Client: The target is the DUF1904 domain-containing protein from Fictibacillus arsenicus: MPFIRFTGFNRETLEIFAPSLIEKIATIANIQKDTIKLELHKTEPLTQSPPSIEILIFPRDQQTFDSLSSLIYEILSKYGYTNVHIFFQLLSPLLYYKNGVSIDESIYFKKFNS

The starting antibody Fv, numbered sequentially along its heavy (HC) and light (LC) chains, is: VH: EVQLVESGGGLVQPGGSLRLSCAASGFTFSDYDMSWVRQAPGKGPEWVANILRAPSNTHYVDSVKGRFTISRDNAKNSLYLQMNSLRAEDTAVYYCARNDHGVFYFDYWGQGTLVTVSS VL: DIQMTQSPSSLSASVGDRVTVTCRASEFVYNDLNWYQQKPGKAPKVLIYAANFLQSGVPSRFSGSGSGTDFTLTISSLQPEDFATYYCQQDLTISGTFGQGTKLEIK

Predicted structure:
Amino acid sequence: MPFIRFTGFNRETLEIFAPSLIEKIATIANIQKDTIKLELHKTEPLTQSPPSIEILIFPRDQQTFDSLSSLIYEILSKYGYTNVHIFFQLLSPLLYYKNGVSIDESIYFKKFNS
Amino acid sequence: EVQLVESGGGLVQPGGSLRLSCAASGFTFSDYDMSWVRQAPGKGPEWVANILRAPSNTHYVDSVKGRFTISRDNAKNSLYLQMNSLRAEDTAVYYCARNDHGVFYFDYWGQGTLVTVSS
Amino acid sequence: DIQMTQSPSSLSASVGDRVTVTCRASEFVYNDLNWYQQKPGKAPKVLIYAANFLQSGVPSRFSGSGSGTDFTLTISSLQPEDFATYYCQQDLTISGTFGQGTKLEIK
């Protein structure tokens, strides 16, 4: 499910490490690789703005978010991105729709709790 | 200075059990993912198990899944590997290793503890 | 599973020589390739991560190059303490496959 939105980044640099990032995020978040969407968002900042990463994801424990943030920072710092702001937007499975059908919370919890 | 010290290795018969321990110091243990890596005589290293800083998030190589359990106690700065139903092919030096911030390479290793599984 | 093949399996060299060791991945691993040094009776020590980044405290005579499937570790001027076994490891996946090793011996 996660959408990962990069703002203030260079496309060519992101493409170098994107596959590695996808593989490791899938492991940490315990999800399938093909559900991860990486997006480059082009903006025109009106104020001084650091590069940022917005992560739209279903709820997880705090330690998972800490691990995801550390991974992303570690990879990015190798490519010169050391002042990056990372933040999460928590989505509800009940309000997430695919092909007009919501992902029911009971189906979601059955899959991960059974 | 980062230090990792393994203990609990020894000689055991096939089907037996051992519990390995690793004492960590010189870094904030609870901030790091940890792994066990083994090396059979004359062979290259093989990753065995990983536990994230979120301790319920664990991963295993297929050959040990269901037999080995990785765990950690952040209050004691300790990593553990419970090894059950041991087989001859589990004979190796077992290393405690630190993963660098969610990546899968090992930036610090202990000196290892020898596990020998033999009749 | 991603297989890592090192070449040569062993080599002999003299102090001061330039030495190269190669590693080939069976699948594309991008820049997720690390190099380790191991001396007898000791744990491996990481030298190079992400194909070409030198780990802190490792002498600058060590360097890594390559991407994708073909990678090289170079020692520019061999020192007595460099005689060891060298391993490559892919870390694209958590299984973190190592090569079989290259033993570097004194001539």

Consultant: All structures and binding effects here are a prediction model's presumably reasonable guesses, not measurements.

Client: The first variant is HC G102N + HC Y105V + LC L92F. HC Gly102 grazes target Lys24, Ile28 and Leu71, HC Tyr105 grazes target Glu74 and Lys78, and LC Leu92 rests against target Ser20 and Glu23. Would predicted binding get stronger?

Consultant: No, it is predicted to weaken greatly. The complex cannot be modelled reliably, so there are no new contacts to read and no single substitution to blame. The starting design remains our reference.

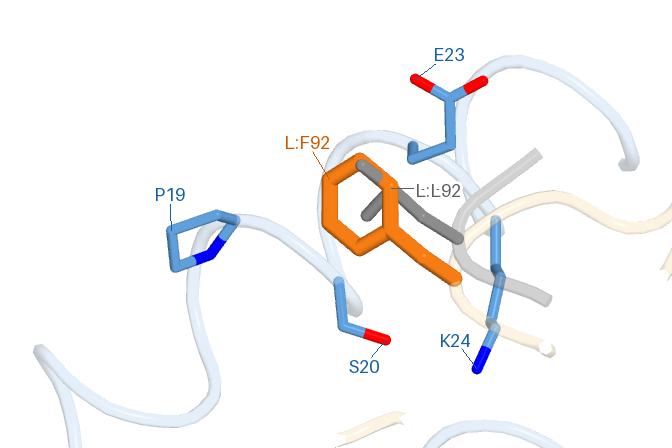
LC L92F beside target Pro19, Ser20, Glu23 and Lys24, with the old side chain gray, the new one orange and the target blue. The close-ups each come from a single predicted structure, whose polar contacts are dashed; a bond that most other predictions lack is treated as absent in the text.

Client: Next is HC R53H + HC H101M. HC Arg53 hydrogen-bonds to target Ser70, lies against Asp66 and Ser67, and makes a backbone hydrogen bond with Gln63. HC His101 brushes target Ser70, Leu71 and Glu74. Is the target expected to be bound less tightly?

Consultant: Yes, far less tightly in the prediction, with no dependable binding orientation. Histidine may lack arginine's reach across that polar patch, though the methionine could also contribute.

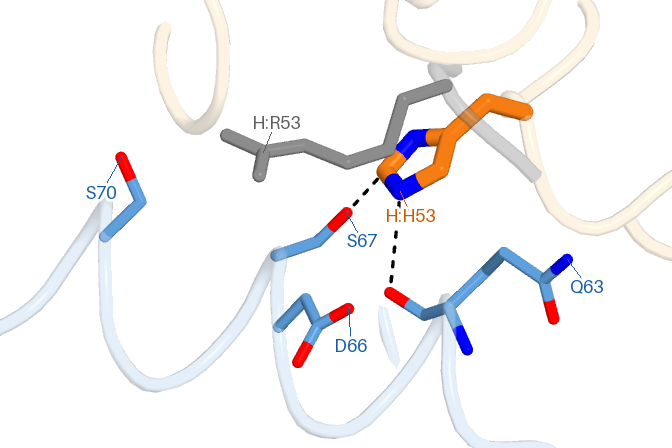
HC R53H with target Gln63, Asp66, Ser67 and Ser70.

Client: Which direction does computed binding move with HC H101S + HC F104W? HC His101 has only those glancing contacts, while HC Phe104, also in CDR-H3, sits against target Lys24 and Thr27.

Consultant: Nowhere; predicted binding stays about flat. HC Ser101 skims target Ser70 and Glu74, and HC Trp104 keeps the phenylalanine's partners. Position 104 seems to have room for a larger ring, but the reference is unchanged.

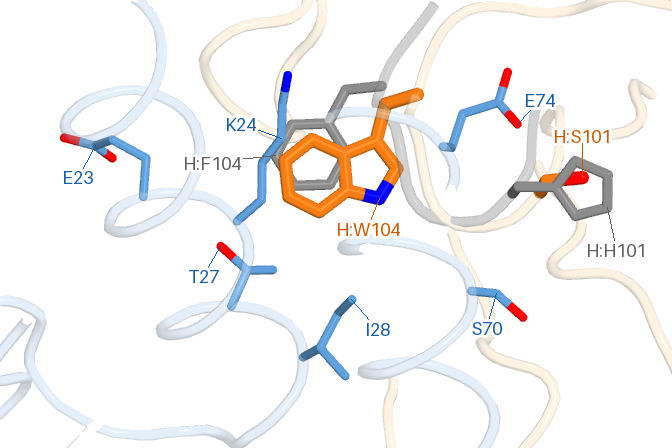
HC F104W + HC H101S with target Glu23, Lys24, Thr27, Ile28, Ser70 and Glu74.

Client: Is HC R53Y + LC L92H an upgrade? It replaces the arginine spanning target Gln63 to Ser70 and the leucine on target Ser20 and Glu23.

Consultant: No, a large predicted downgrade, without a trustworthy model of the complex. Rigid rings may fit these sites poorly, and tyrosine lacks arginine's charge, but the two effects cannot be separated.

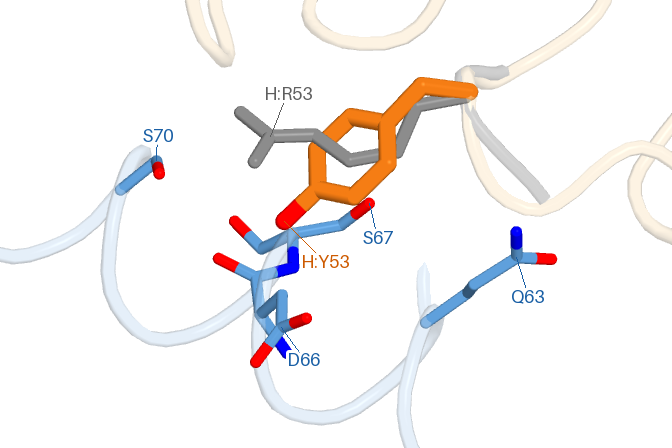
HC R53Y with target Gln63, Asp66, Ser67 and Ser70.

Client: Take HC V103L + HC F104W + LC N31L. HC Val103 contacts target Lys24, HC Phe104 contacts target Lys24 and Thr27, and LC Asn31 just reaches target Ile16 and Tyr79. Is this variant predicted to bind less well than the reference?

Consultant: No; better binding is predicted, and this becomes the reference. HC Leu103 reaches target Glu74, HC Trp104 adds target Ile28, and LC Leu31 settles against target Tyr79, although HC Arg53 loses its backbone bond with target Gln63. Larger nonpolar side chains probably cover the target's helices more fully. Tryptophan brought no gain in its earlier pairing, so it cannot simply take the credit.

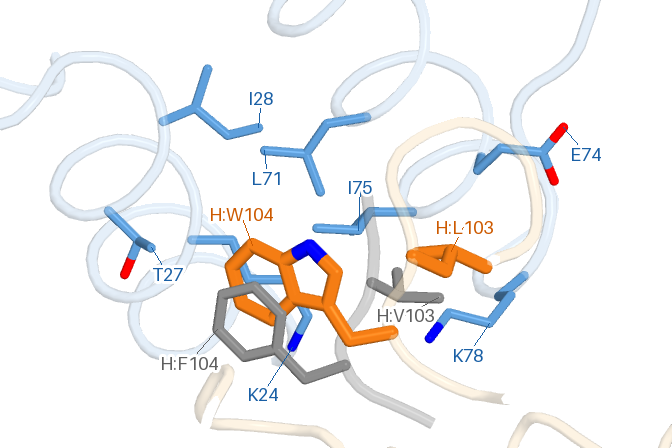
HC V103L + HC F104W with target Lys24, Thr27, Ile28, Leu71, Glu74, Ile75 and Lys78.

Client: HC Asp33 in CDR-H1 is in marginal contact with target Ser67, as is HC Gly102 with target Ser70 and Leu71. If the binder carried HC D33N + HC G102N, would modelled binding strengthen?

Consultant: No, it is expected to weaken instead. HC Asn33 stays marginal, while HC Asn102 meets target Ile28, Ser67 and Leu71 and hydrogen-bonds to Ser70 and the Ser67 backbone. HC Arg53 stops packing against target Ser67. The added contacts don't explain a loss; perhaps the loop needs glycine's flexibility.

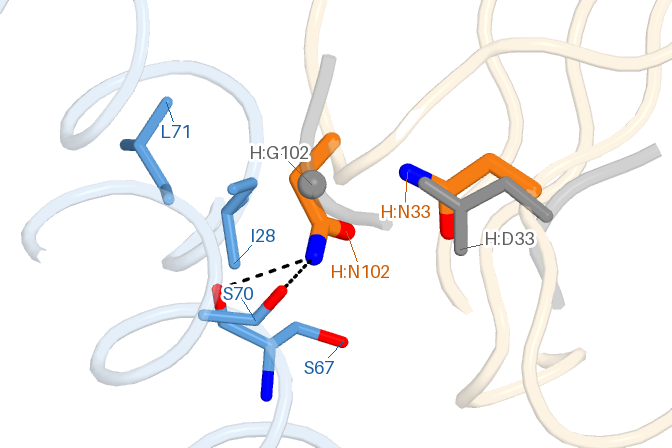
HC G102N + HC D33N with target Ile28, Ser67, Ser70 and Leu71.

Client: LC Leu31 now leans on target Tyr79, and LC Thr93 in CDR-L3 hardly reaches target Glu23. Is the target predicted to be bound less tightly after LC L31F + LC T93K?

Consultant: No, more tightly by prediction, so both carry forward. LC Phe31 lies against target Ile16, Phe17 and Ser20, and LC Lys93 packs and forms a salt bridge with target Glu23. HC Arg53 slips off target Asp66. A ring on a hydrophobic patch and a long cation beside an acid could each help.

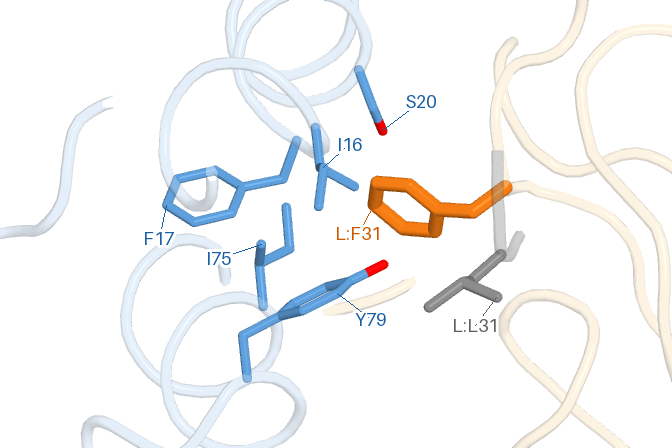
LC L31F with target Ile16, Phe17, Ser20, Ile75 and Tyr79.

Client: Which way does predicted binding move with HC R53N + LC L92Y? HC Arg53 currently hydrogen-bonds to target Ser67 and Ser70, and LC Leu92 still contacts target Ser20 and Glu23.

Consultant: Downward, as modelled. HC Asn53 keeps only the bond to target Ser67, probably being too short to bridge both serines. LC Tyr92 retains the leucine's partners, but HC Trp104 loses target Ile28 and LC Phe31 loses target Phe17 and Ser20, suggesting a shifted fit.

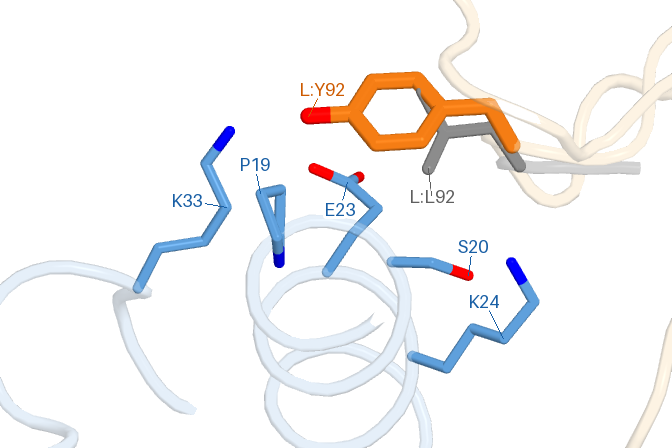
LC L92Y with target Pro19, Ser20, Glu23, Lys24 and Lys33.

Client: Is HC D100T + LC S95E an upgrade? HC Asp100 sits near the similarly charged target Glu74, and LC Ser95 has no persistent target contact.

Consultant: Yes, a predicted upgrade, and our new reference. Neither new residue holds a steady contact. HC Arg53 regains target Asp66, while LC Lys93 loses its salt bridge. Relief of repulsion with target Glu74 is the likeliest explanation, though the substitutions are not tested separately.

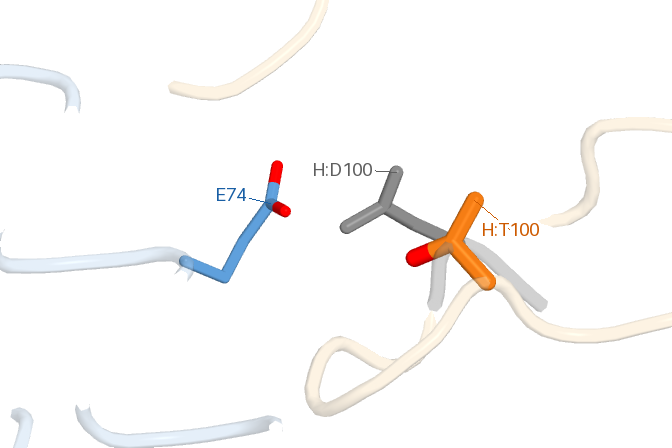
HC D100T with target Glu74.

Client: LC Asp32 hydrogen-bonds to target Ser20 and forms a salt bridge with target Lys24, and LC Asp91 makes a backbone hydrogen bond with that lysine. Would the LC D32Q + LC D91Q variant be expected to bind less well?

Consultant: Yes, much weaker binding is predicted. LC Gln91 keeps the backbone bond, but LC Gln32 merely packs against target Ser20 and Lys24. HC Leu103 also loses target Lys24, and LC Phe31 loses target Ser20. Neutral amides probably cannot anchor the lysine as the acids do.

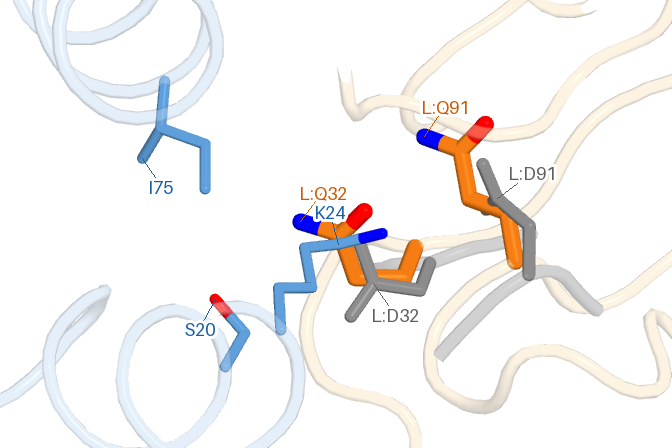
LC D32Q + LC D91Q with target Ser20, Lys24 and Ile75.

Client: HC Leu103 spans target Lys24, Glu74 and Ile75, and LC Lys93 lies along target Glu23. Would reverting them with HC L103V + LC K93T strengthen predicted binding?

Consultant: No, the model has it weakening. HC Val103 keeps only target Glu74, and LC Thr93 scarcely meets target Glu23. Length seems useful at one or both positions.

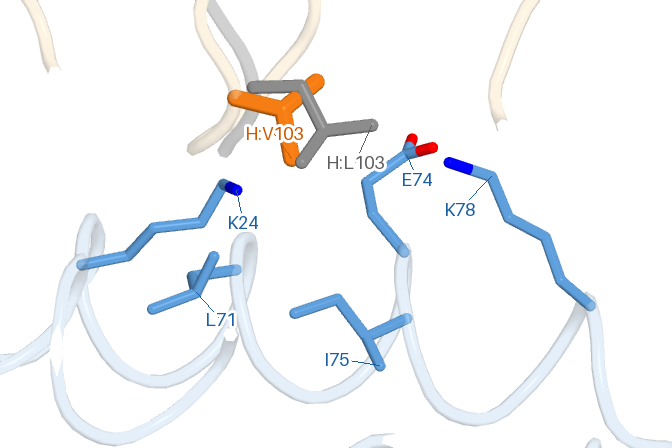
HC L103V with target Lys24, Leu71, Glu74, Ile75 and Lys78.

Client: Consider HC R53N + HC A54Y + HC W104R. HC Arg53 contacts target Gln63 and Asp66 and bonds to Ser67 and Ser70. HC Ala54 touches target Gln63, and HC Trp104 covers target Lys24, Thr27 and Ile28. Is the target expected to be held less tightly?

Consultant: Yes, far less tightly, the prediction says, and no credible complex emerges. Possible causes include lost hydrogen bonding at HC 53, crowding at HC 54 and a positive charge beside target Lys24.

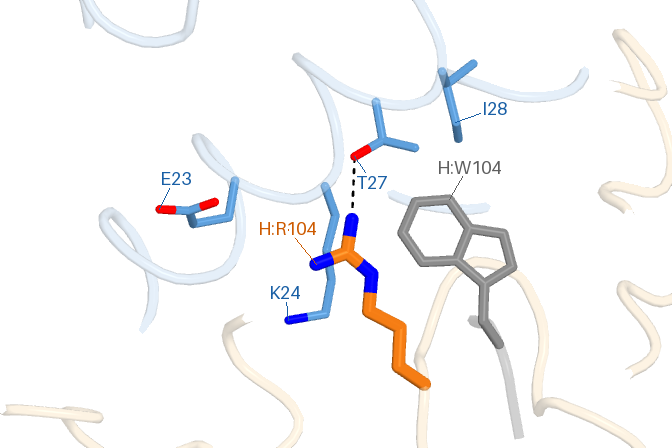
HC W104R with target Glu23, Lys24, Thr27 and Ile28.

Client: Where does computed binding go with HC R53N + HC W104L, replacing that same arginine and tryptophan?

Consultant: Sharply downward in the prediction, again with no reliable orientation. HC Ala54 is intact and no charge is added, so shrinking these two side chains appears sufficient. Leucine may not replace a broad aromatic face, but the asparagine confounds that reading.

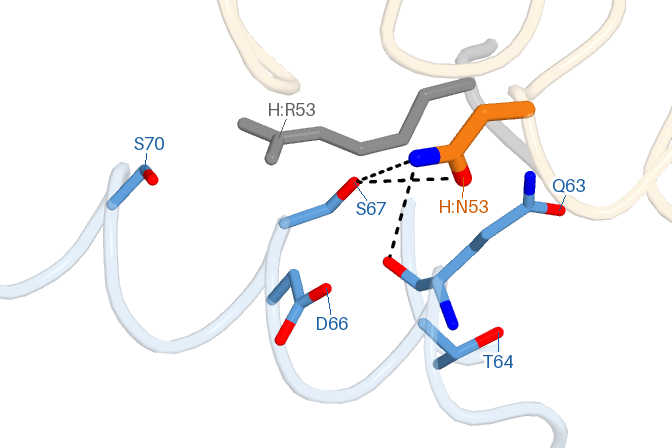
HC R53N with target Gln63, Thr64, Asp66, Ser67 and Ser70.

Client: Is HC L103S + LC F31H + LC F53K an upgrade? HC Leu103 contacts target Lys24, Glu74 and Ile75, LC Phe31 contacts target Phe17 and Ser20, and LC Phe53 in CDR-L2 contacts target Lys78.

Consultant: No, a computed downgrade. HC Ser103 hydrogen-bonds to target Lys78, and LC Lys53 packs against it and bonds to its backbone, but LC His31 only skims target Ile16 and Tyr79. The new polar contacts apparently do not repay the lost hydrophobic packing.

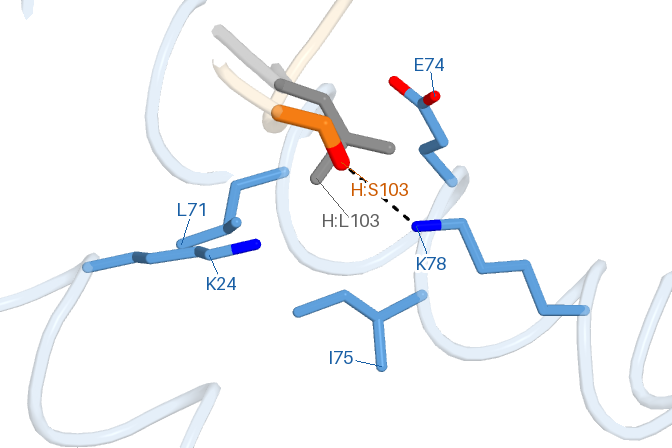
HC L103S with target Lys24, Leu71, Glu74, Ile75 and Lys78.

Client: HC Gly102 brushes target Ser70 and Leu71, and LC Phe53 rests on target Lys78. Is weaker binding predicted for HC G102Y + LC F53L?

Consultant: Yes, weaker binding is expected. HC Tyr102 meets target Ser70 and Glu74, and LC Leu53 stays on target Lys78. That lysine loses LC Tyr49 but gains a backbone bond with LC Ala50 and contact with LC Phe31, which also reaches target Ile75. These contacts give no clear explanation, though every variant replacing HC Gly102 fares worse.

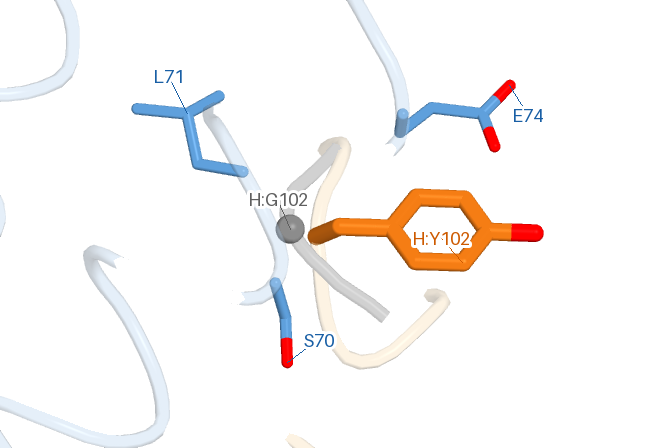
HC G102Y with target Ser70, Leu71 and Glu74.

Client: If the binder carried HC L103V + LC K93S, shortening the leucine on target Lys24, Glu74 and Ile75 and the lysine on target Glu23, would modelled binding get stronger?

Consultant: No, it is predicted to weaken. HC Val103 again holds only target Glu74, and LC Ser93 makes no lasting contact. This echoes the threonine version, still without showing which shortening matters more.

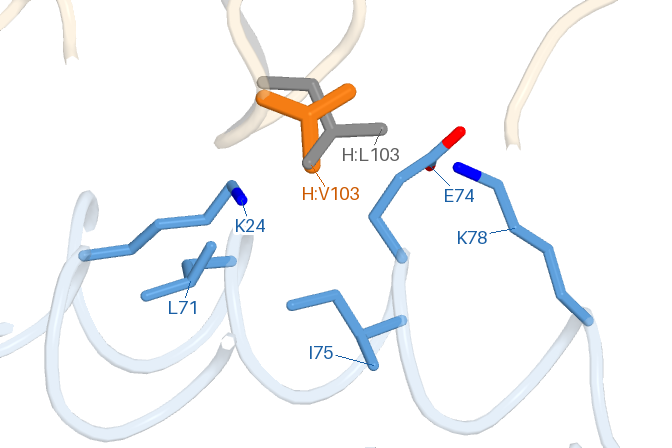
HC L103V with target Lys24, Leu71, Glu74, Ile75 and Lys78.

Client: Which design is best overall?

Consultant: The reference carrying HC D100T + V103L + F104W and LC N31F + T93K + S95E relative to the start. It is predicted to bind far better, with a confidently modelled interface. Its sequence is: VH: EVQLVESGGGLVQPGGSLRLSCAASGFTFSDYDMSWVRQAPGKGPEWVANILRAPSNTHYVDSVKGRFTISRDNAKNSLYLQMNSLRAEDTAVYYCARNTHGLWYFDYWGQGTLVTVSS VL: DIQMTQSPSSLSASVGDRVTVTCRASEFVYFDLNWYQQKPGKAPKVLIYAANFLQSGVPSRFSGSGSGTDFTLTISSLQPEDFATYYCQQDLKIEGTFGQGTKLEIK

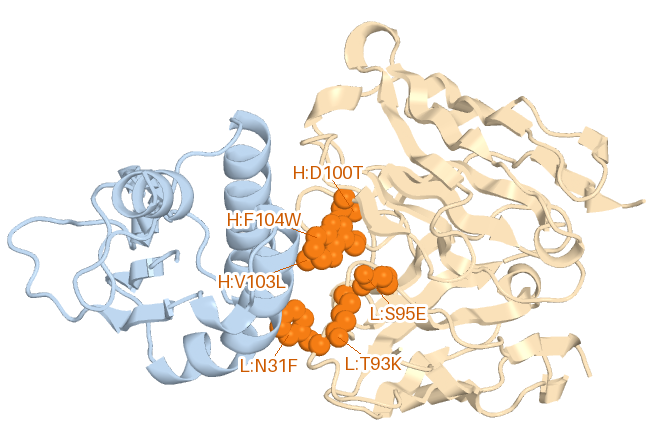
The final complex, with the target pale blue, the binder pale orange and side chains that differ from the start as orange spheres.

Client: What does this target want from a binder?

Consultant: The predictions favor surrounding target Lys24 with an acid at LC 32, the backbone bond from LC Asp91, leucine at HC 103 and an aromatic at HC 104, where tryptophan also covers target Thr27 and Ile28. They favor a long hydrogen-bonding arginine at HC 53 for the target's Gln63 to Ser70 patch. Phenylalanine at LC 31 suits target Phe17 and Ser20, leucine at LC 92 and lysine at LC 93 suit target Glu23, and aromatics at LC 49 and 53 lie against target Lys78.

They disfavor an acid at HC 100 near target Glu74, replacing HC Gly102, rings at LC 92, neutralizing the acids by target Lys24, and trading hydrophobic packing for polar contacts. Because substitutions always come in groups here, each single-position preference remains an inference.